# Substitutions in a minibinder against FlgB

The target was the flagellar basal body rod protein FlgB from Planctomycetaceae.

Target sequence: MLPFPSHIDQVSTLAQVAELRHRVISHNLANVNTPNYQRLDLAFEEDFLKAVRRGSDHRVVQPEIIEEEDFPVGLDGNNVDLDREVGQLQRNSLLFQTYSQILSAHLDSMRRAMQG

Starting binder sequence: SIVDVLEELLELLKALDPDIVFDAAPAILKVVKRQGSKSDARELAKVAREFFDSYDTDDPDFLELKAELARLEEEIDALED

Folding the sequences together gives this model.
């Protein structure tokens, strides 16, 4: 693989995490009626940005799936809030589309420069 | 709101690298252009304008991207409410 500029590598990482986050949100939605289900969240961006700002190797920061315990629990012990999950899905879709477009624009620019 | 999401995204991108504004500009223009509502498109264009203006360069390719935003702003103003 050809080397990327540092910020393109960072955007690629953010896009991959957005794909993972989409699957986590989908899992929560699929379990909205599952008794005793505890919603999952993905922890990544805060630690990632700290590493970037310090000039540290951001590639050592790994996404972590965690259980969220601070949400109100329904009568069935399930803490999924459907409206919140849908909102998170919409937000994540915009982020992923934007990251994907940045990467596509960069690859098109490289392609044109190589082809003349 | 979609405007708030874009603002957060652009702050994140600038935190990665100030020069990302150049690489991100075509993608941001596409986000603004996709909106069907004049109100949303106008607000997104304001956010995009601030983001583009934060990057100080004489690069003719980037100046063309700023000109494209200006044309999009005019198209948005021409839309009926």
């Amino acid at each position: 693989m050809l080397p990327f500029p540092s910020h393109i590598d960072q955007v690629s990482t953010l896009a991959q995490v957005a794909e993972l986050r989409h699957r986590v949100i989908s899992h929560n939605l699929a379990n909205v009626n599952t008794p005793n289900y505890q919603r999952l969240d993905l922890a990544f961006e805060e630690d990632f940005l700290k590493a970037v700002r310090r000039g540290s190797d951001h590639r050592v920061v790994q996404p972590e799936i965690i259980e969220e315990e601070d949400f109100p629990v329904g009568l069935d012990g399930n803490n999924v809030d459907l409206d919140r999950e849908v909102g998170q899905l919409q937000r994540n879709s915009l982020l992923f589309q934007t990251y994907s477009q940045i990467l596509s624009a960069h690859l098109d620019s490289m392609r044109r420069a190589m082809q003349g | 709101s979609i405007v708030d999401v874009l603002e957060e995204l652009l702050e994140l991108l600038k935190a990665l690298d100030p020069d990302i504004v150049f690489d991100a500009a075509p993608a941001i223009l596409k986000v603004v252009k996709r909106q069907g509502s004049k109100s949303d498109a106008r607000e997104l264009a304001k956010v995009a304008r601030e983001f583009f203006d934060s990057y100080d360069t004489d690069d003719p390719d980037f100046l063309e991207l700023k000109a494209e935003l200006a044309r999009l702003e005019e198209e948005i103003d021409a839309l009926e409410d």

Every structure and every effect on binding described here was predicted by computation, not measured.

1. L9Q+A15Q+A24G was predicted to be severely damaging. In the parent, here the starting design, L9 on helix 1 lay against target L95, T98 and Y99, A15 grazed target V52 and R53, and A24 on helix 2 met target I102. The variant could not be placed reliably on FlgB. Losing nonpolar surface from both helices may have been responsible, but no single substitution could be blamed.

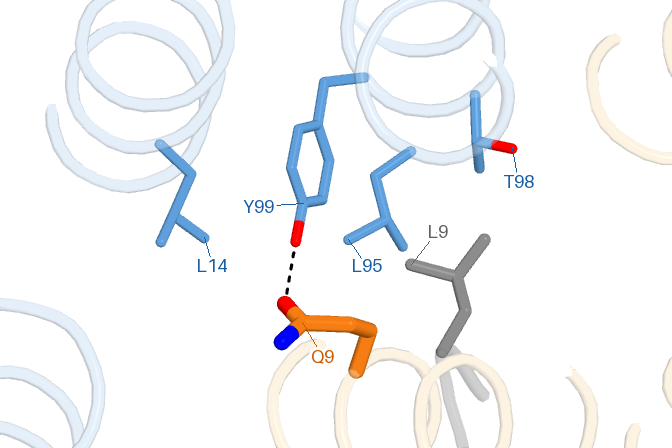
L9Q beside target L14, L95, T98 and Y99, with the old side chain gray, the new one orange and target residues blue. Throughout, dashed lines are the polar contacts of just the one model drawn; the description keeps to bonds found in a majority of the models.

2. With E8P+L13V+A24G, predicted affinity fell sharply. The parent's E8 formed a salt bridge with target R91, while its L13 and A24 both rested on target I102. No dependable complex emerged for the variant. Proline removes the charge and tends to disrupt a helix, and the other two substitutions leave less to cover target I102, so any of the three could have contributed.

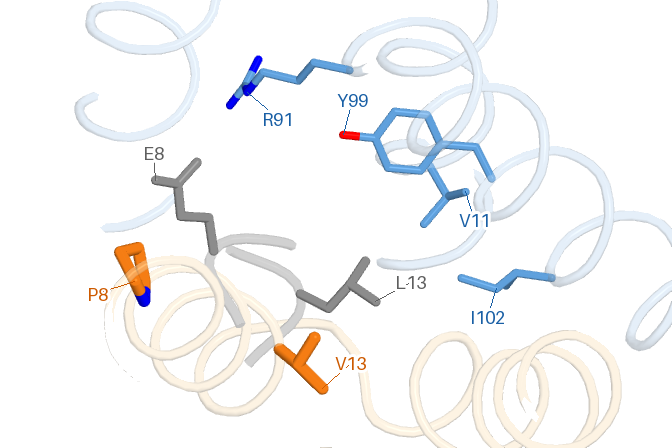
E8P and L13V, overlaid on the parent's pose, with target V11, R91, Y99 and I102.

3. The calculation strongly disfavored L9I+D23S+V31I. Binder L9 had contacted target L95, T98 and Y99, while on helix 2, D23 had hydrogen-bonded to target H7 and V31 had touched target L94. The variant's binding mode was uncertain. Serine may have been too short to keep the hydrogen bond, but its effect could not be separated from those of the two isoleucines.

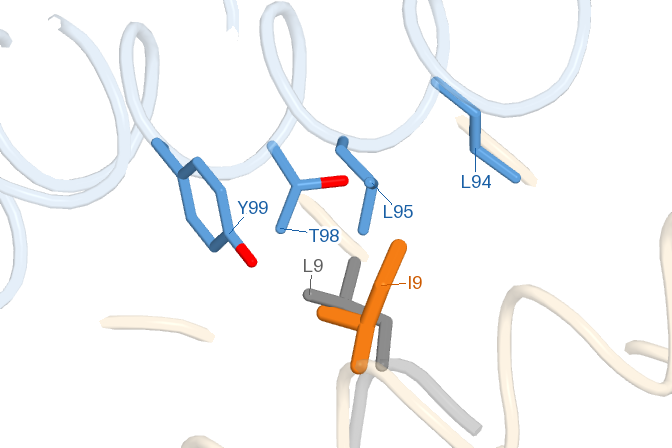
L9I with target L94, L95, T98 and Y99.

4. L6V+L13W+R34S lowered predicted affinity by a wide margin. In the parent, L6 only brushed target L94, L13 leaned on target I102, and R34 made a hydrogen bond to target Q97. Tryptophan is much bulkier than leucine and may not have fitted, although three substitutions and no trustworthy model of the complex left the cause open.

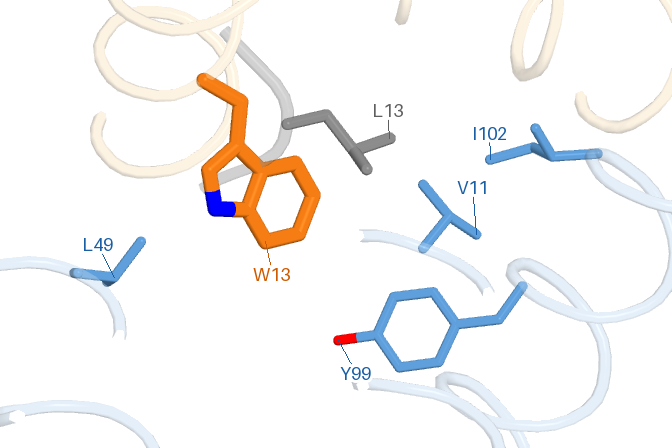
L13W, overlaid on the parent's pose, with target V11, L49, Y99 and I102.

5. L6T+L9Q+A24I was predicted to be tolerated, with no clear change, and the parent was kept. The binder shifted on FlgB: its T6 grazed target R91, Q9 lay against target E45 and L95, and I24 reached target Y99 as well as I102. Binder I2 left target L94, and binder V5 traded target R91 and L94 for R21. Target E45 gained a contact with binder L12 but also came near the like charge of binder E8. Gains and losses apparently balanced in the new arrangement.

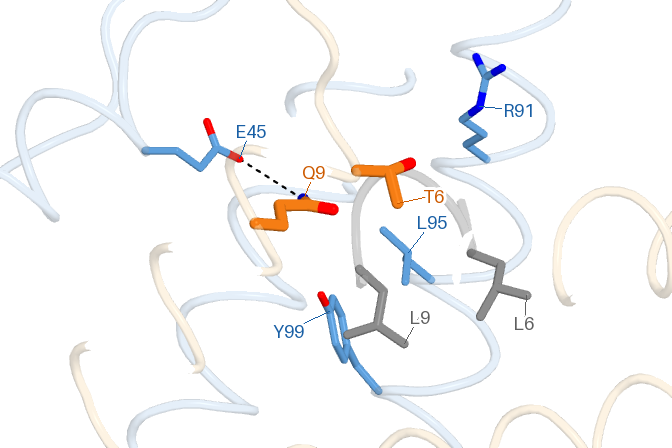
L9Q and L6T, with the parent overlaid on the new pose, near target E45, R91, L95 and Y99.

6. D17F alone caused a large drop in predicted affinity. Binder D17, in the loop between helices 1 and 2, had sat against target H7 and hydrogen-bonded to it. The variant had no credible placement. Phenylalanine cannot make that side-chain bond, and a large aromatic ring may also have been a poor replacement for a small polar residue in this turn.

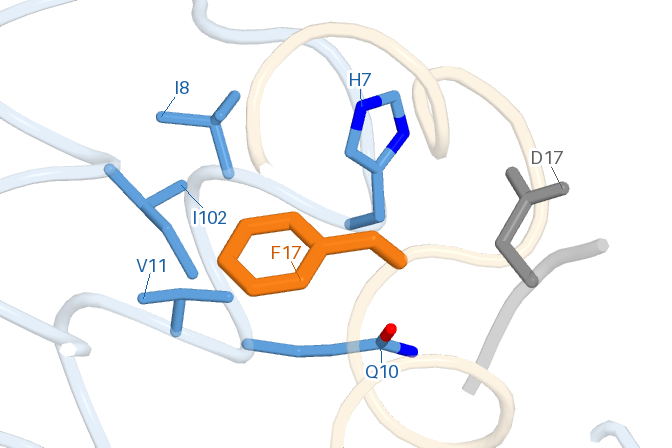
D17F, overlaid on the parent's pose, with target H7, I8, Q10, V11 and I102.

7. V5M+L9A+A27M was heavily disfavored by the calculation. The parent's V5 lay against target R91 and L94, its L9 against target L95, T98 and Y99, and its A27 against target Q101. The new contacts could not be established. Alanine may have left a gap where leucine had been, while the longer methionines could have crowded sites that held compact side chains.

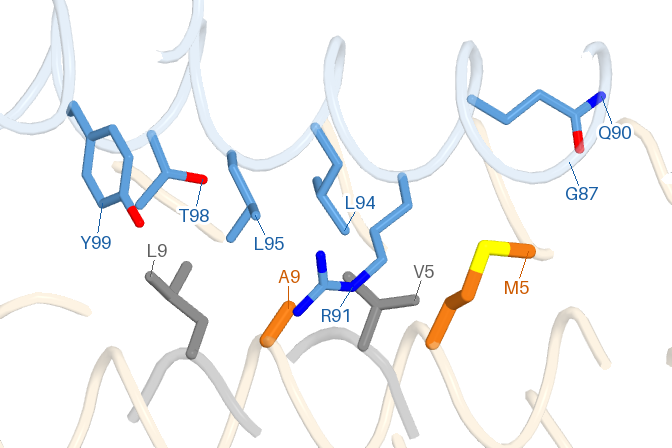
V5M and L9A with target G87, Q90, R91, L94, L95, T98 and Y99.

8. I20V+I28N+V31P was predicted to be very damaging. All three positions belonged to binder helix 2, where I20 had contacted target H7, I28 had skimmed target T98 and V31 had met target L94. Modelling gave no convincing complex. Proline breaks a helix's hydrogen-bonding pattern and asparagine is a polar, weak helix former, so the binder's own fold may have suffered.

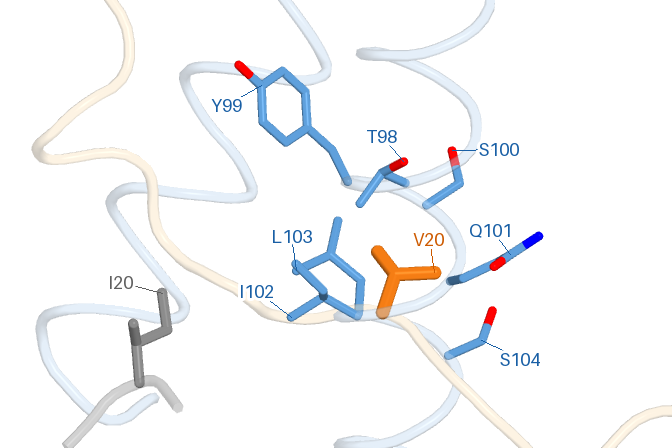
I20V, overlaid on the parent's pose, with the target stretch from T98 to S104.

9. For A24I on its own, predicted affinity fell steeply. Binder A24 had fitted against target I102, and with isoleucine there the binder found no reliable position. The same substitution had been tolerated in variant 5, alongside two others and in a shifted pose. This suggested that the original arrangement had little room beyond alanine's methyl group, and that the cost of extra bulk depended on context.

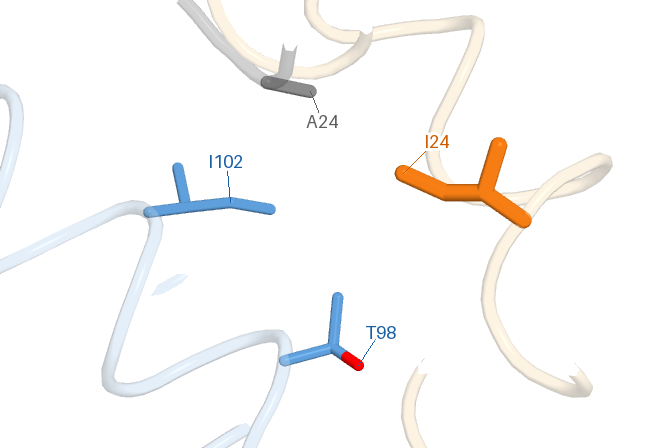
A24I, overlaid on the parent's pose, with target T98 and I102.

10. K30L left predicted affinity essentially unchanged and was not carried forward. On binder helix 2, leucine rested against target Q101 just as lysine had, while binder L16 lost its contact with target V52. The hydrocarbon part of either side chain seemed sufficient beside the glutamine, with little to gain from a positive charge.

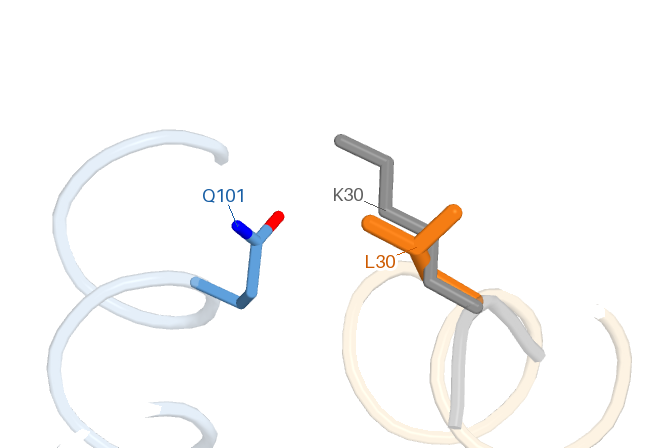
K30L next to target Q101.

11. The single substitution L9V was predicted to be highly damaging. Binder L9 had spanned target L95, T98 and Y99, whereas the valine variant yielded no well-defined complex. Valine is also hydrophobic but is one carbon smaller. Reach therefore appeared to matter at this position, in keeping with the outcome of variant 7, which had alanine there.

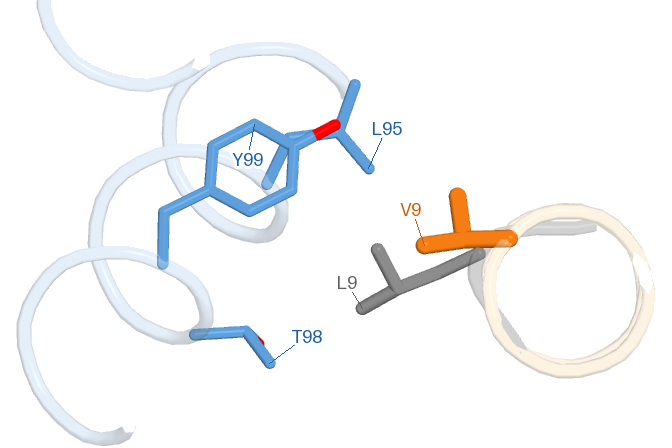
L9V, overlaid on the parent's pose, with target L95, T98 and Y99.

12. D19S was predicted to be advantageous, and this variant became the parent. Near the start of binder helix 2, D19 had made no lasting contact with FlgB, while serine lightly touched target H7. Meanwhile, binder D17 lost its hydrogen bond to that histidine and binder I2 lost contact with target L94. These contacts did not readily explain the gain. One possibility was reduced repulsion among the binder's closely spaced D17, D19 and D23.

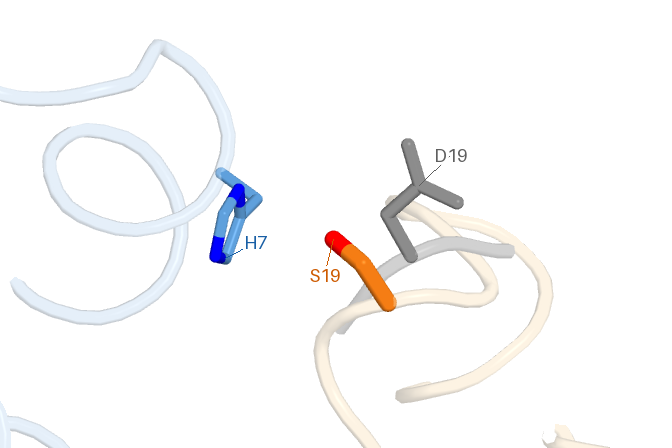
D19S next to target H7.

13. L16E, made on the parent carrying D19S, was strongly disfavored by the calculation. From the binder's loop, L16 had lain against target Q10 and V52, but the variant could not be positioned with any certainty. Glutamate probably suited this site poorly because taking a charge out of water is costly, and neither of those target residues offered an opposite charge in return.

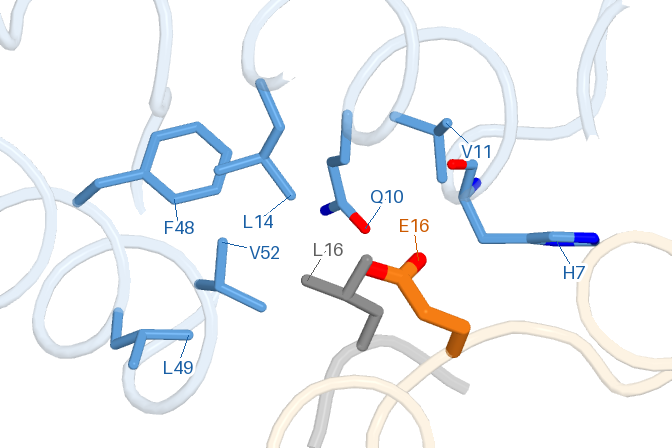
L16E, overlaid on the parent's pose, with target H7, Q10, V11, L14, F48, L49 and V52.

14. L12W+A27T+V31M brought predicted affinity far below the parent's. Binder L12 had rested on target L49, binder A27 on target T98 and Q101, and binder V31 on target L94. No reliable binding mode was found afterward. Each replacement was larger than the original, tryptophan especially, so crowding was a plausible cause, though it could not be traced to one position.

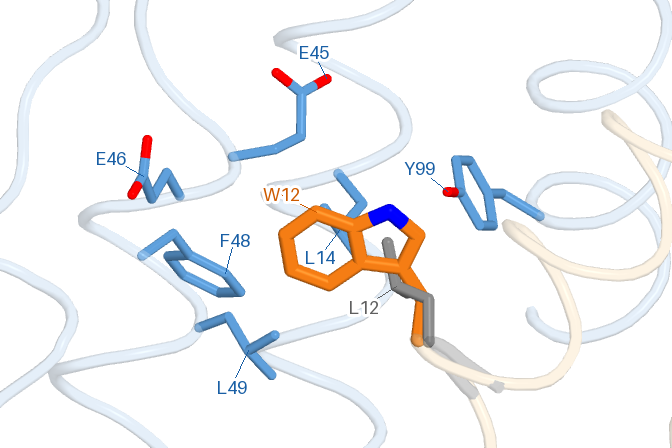
L12W with target L14, E45, E46, F48, L49 and Y99.

15. With L12I, predicted affinity rose, and the substitution joined D19S in the parent. On binder helix 1, isoleucine contacted target L49 as leucine had, while binder L16 slipped away from target V52. No new contact accounted for the improvement. Isoleucine has the same size as leucine but branches closer to the backbone, which may have matched this nonpolar surface more closely.

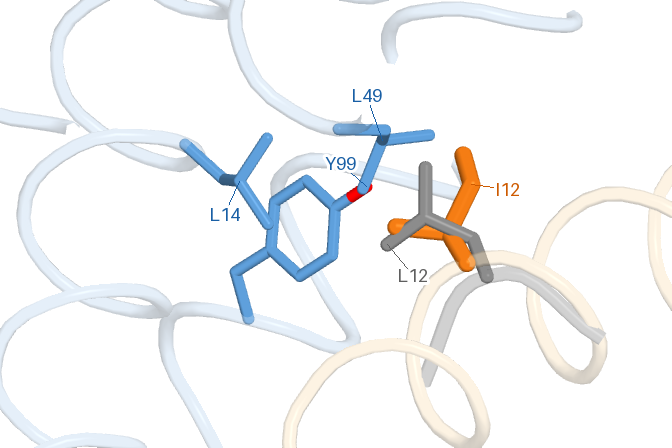
L12I with target L14, L49 and Y99.

16. A24V was predicted to be severely damaging. The parent's A24 still sat against target I102, and the variant gave no dependable complex. Valine adds only two carbons, yet it fared like isoleucine in variant 9. Both results pointed to a close approach between binder helix 2 and the target, where a branched side chain was hard to accommodate unless the binder moved.

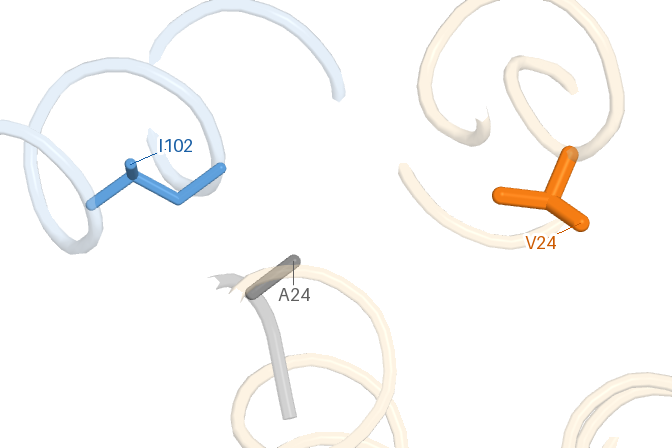
A24V, overlaid on the parent's pose, with target I102.

17. P26T produced a steep fall in predicted affinity. Binder P26, in helix 2, had no consistent contact with FlgB, and the variant's placement was uncertain, so contacts offered no explanation. Proline restricts the backbone and can bend a helix. It may have helped to present the neighboring binder residues A24 and A27 to the target.

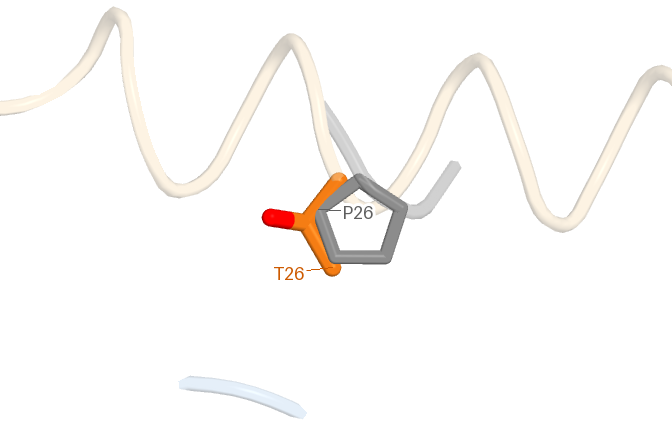
P26T, with no target residue near enough to be drawn.

18. I2N+V5T+L9I was strongly favored by the calculation, and all three helix 1 substitutions passed into the parent. Binder I2 had by then regained contact with target L94, and asparagine kept this while adding a hydrogen bond to target Q90. Binder T5 retained valine's contacts with target R91 and L94 and added L95. Binder I9 kept target L95, T98 and Y99 and added L94. Farther along the helix, binder E11 gained a salt bridge with target R53, and binder I12 reached target E45 and F48. The whole helix seemed to sit more snugly, though no one substitution could be credited. L9I had also been part of the disfavored variant 3, showing how little a combination's outcome can say about each member.

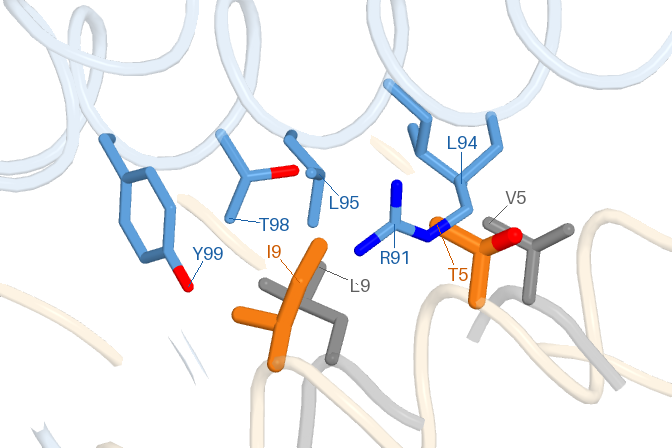
L9I and V5T with target R91, L94, L95, T98 and Y99.

19. D17L+D23Y+R34Q was predicted to be very damaging, and the parent was retained. In that parent, D17 only grazed target H7 and R34 only grazed target Q97 and Q101, but D23 lay against target H106 and hydrogen-bonded to it. The variant had no trustworthy pose. Tyrosine may have disrupted that pairing, while leucine put a hydrophobic side chain at the loop position where phenylalanine had been disfavored.

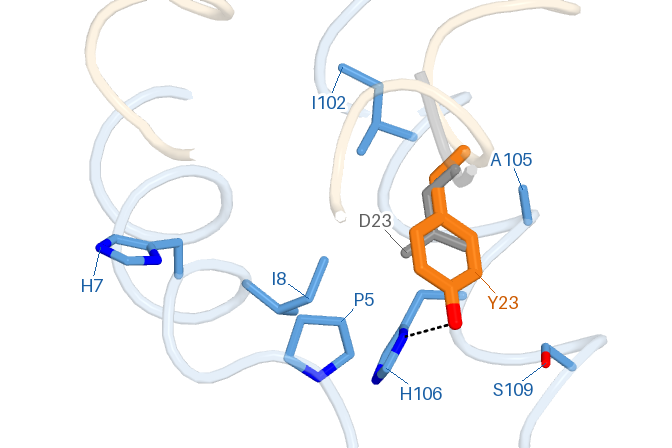
D23Y with target P5, H7, I8, I102, A105, H106 and S109.

The best design overall was variant 18, which carried I2N+V5T+L9I+L12I+D19S and was favored by the calculation far above the starting binder.

Final binder sequence: SNVDTLEEILEILKALDPSIVFDAAPAILKVVKRQGSKSDARELAKVAREFFDSYDTDDPDFLELKAELARLEEEIDALED

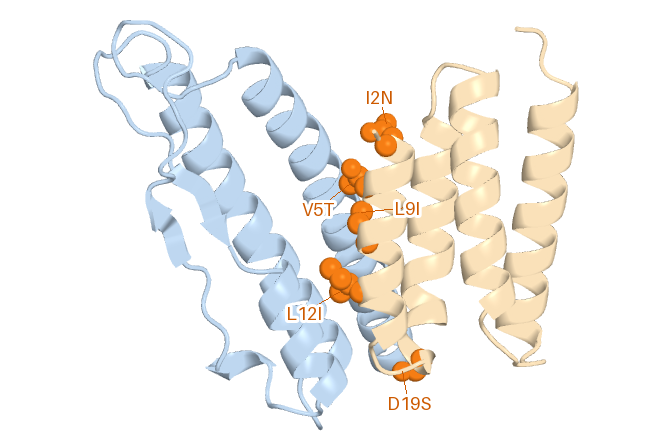
The whole final complex, with the target pale blue, the binder pale orange and side chains that differ from the start shown as orange spheres.

Against FlgB, the predictions favored a core of medium-sized aliphatic side chains. Binder I9 covered target L94, L95, T98 and Y99, and binder I12 met target E45, F48 and L49. Binder L13 rested on target I102, and binder L16 on target H7, Q10 and, once again, V52. On helix 2, the small side chains of binder A24 and A27 lay against target I102, with the evidence for alanine clearest at position 24.

Around this core, the favored design placed polar side chains. Its N2, S19 and D23 hydrogen-bonded to target Q90, H7 and H106, respectively, and its compact T5 fitted against target R91, L94 and L95. Binder E8 and E11 supplied negative charges opposite target R91 and R53.

Single substitutions in the binder argued against shortening position 9 to valine, putting an acidic residue at 16 or an aromatic one at 17, enlarging A24 on its own, and replacing P26 with threonine. Tryptophan at 12 or 13 and new prolines within the helices were disfavored too, though tested only in combinations. Overall, the predictions favored refining the shape of the nonpolar core at constant size and surrounding it with polar partners for the target's side chains.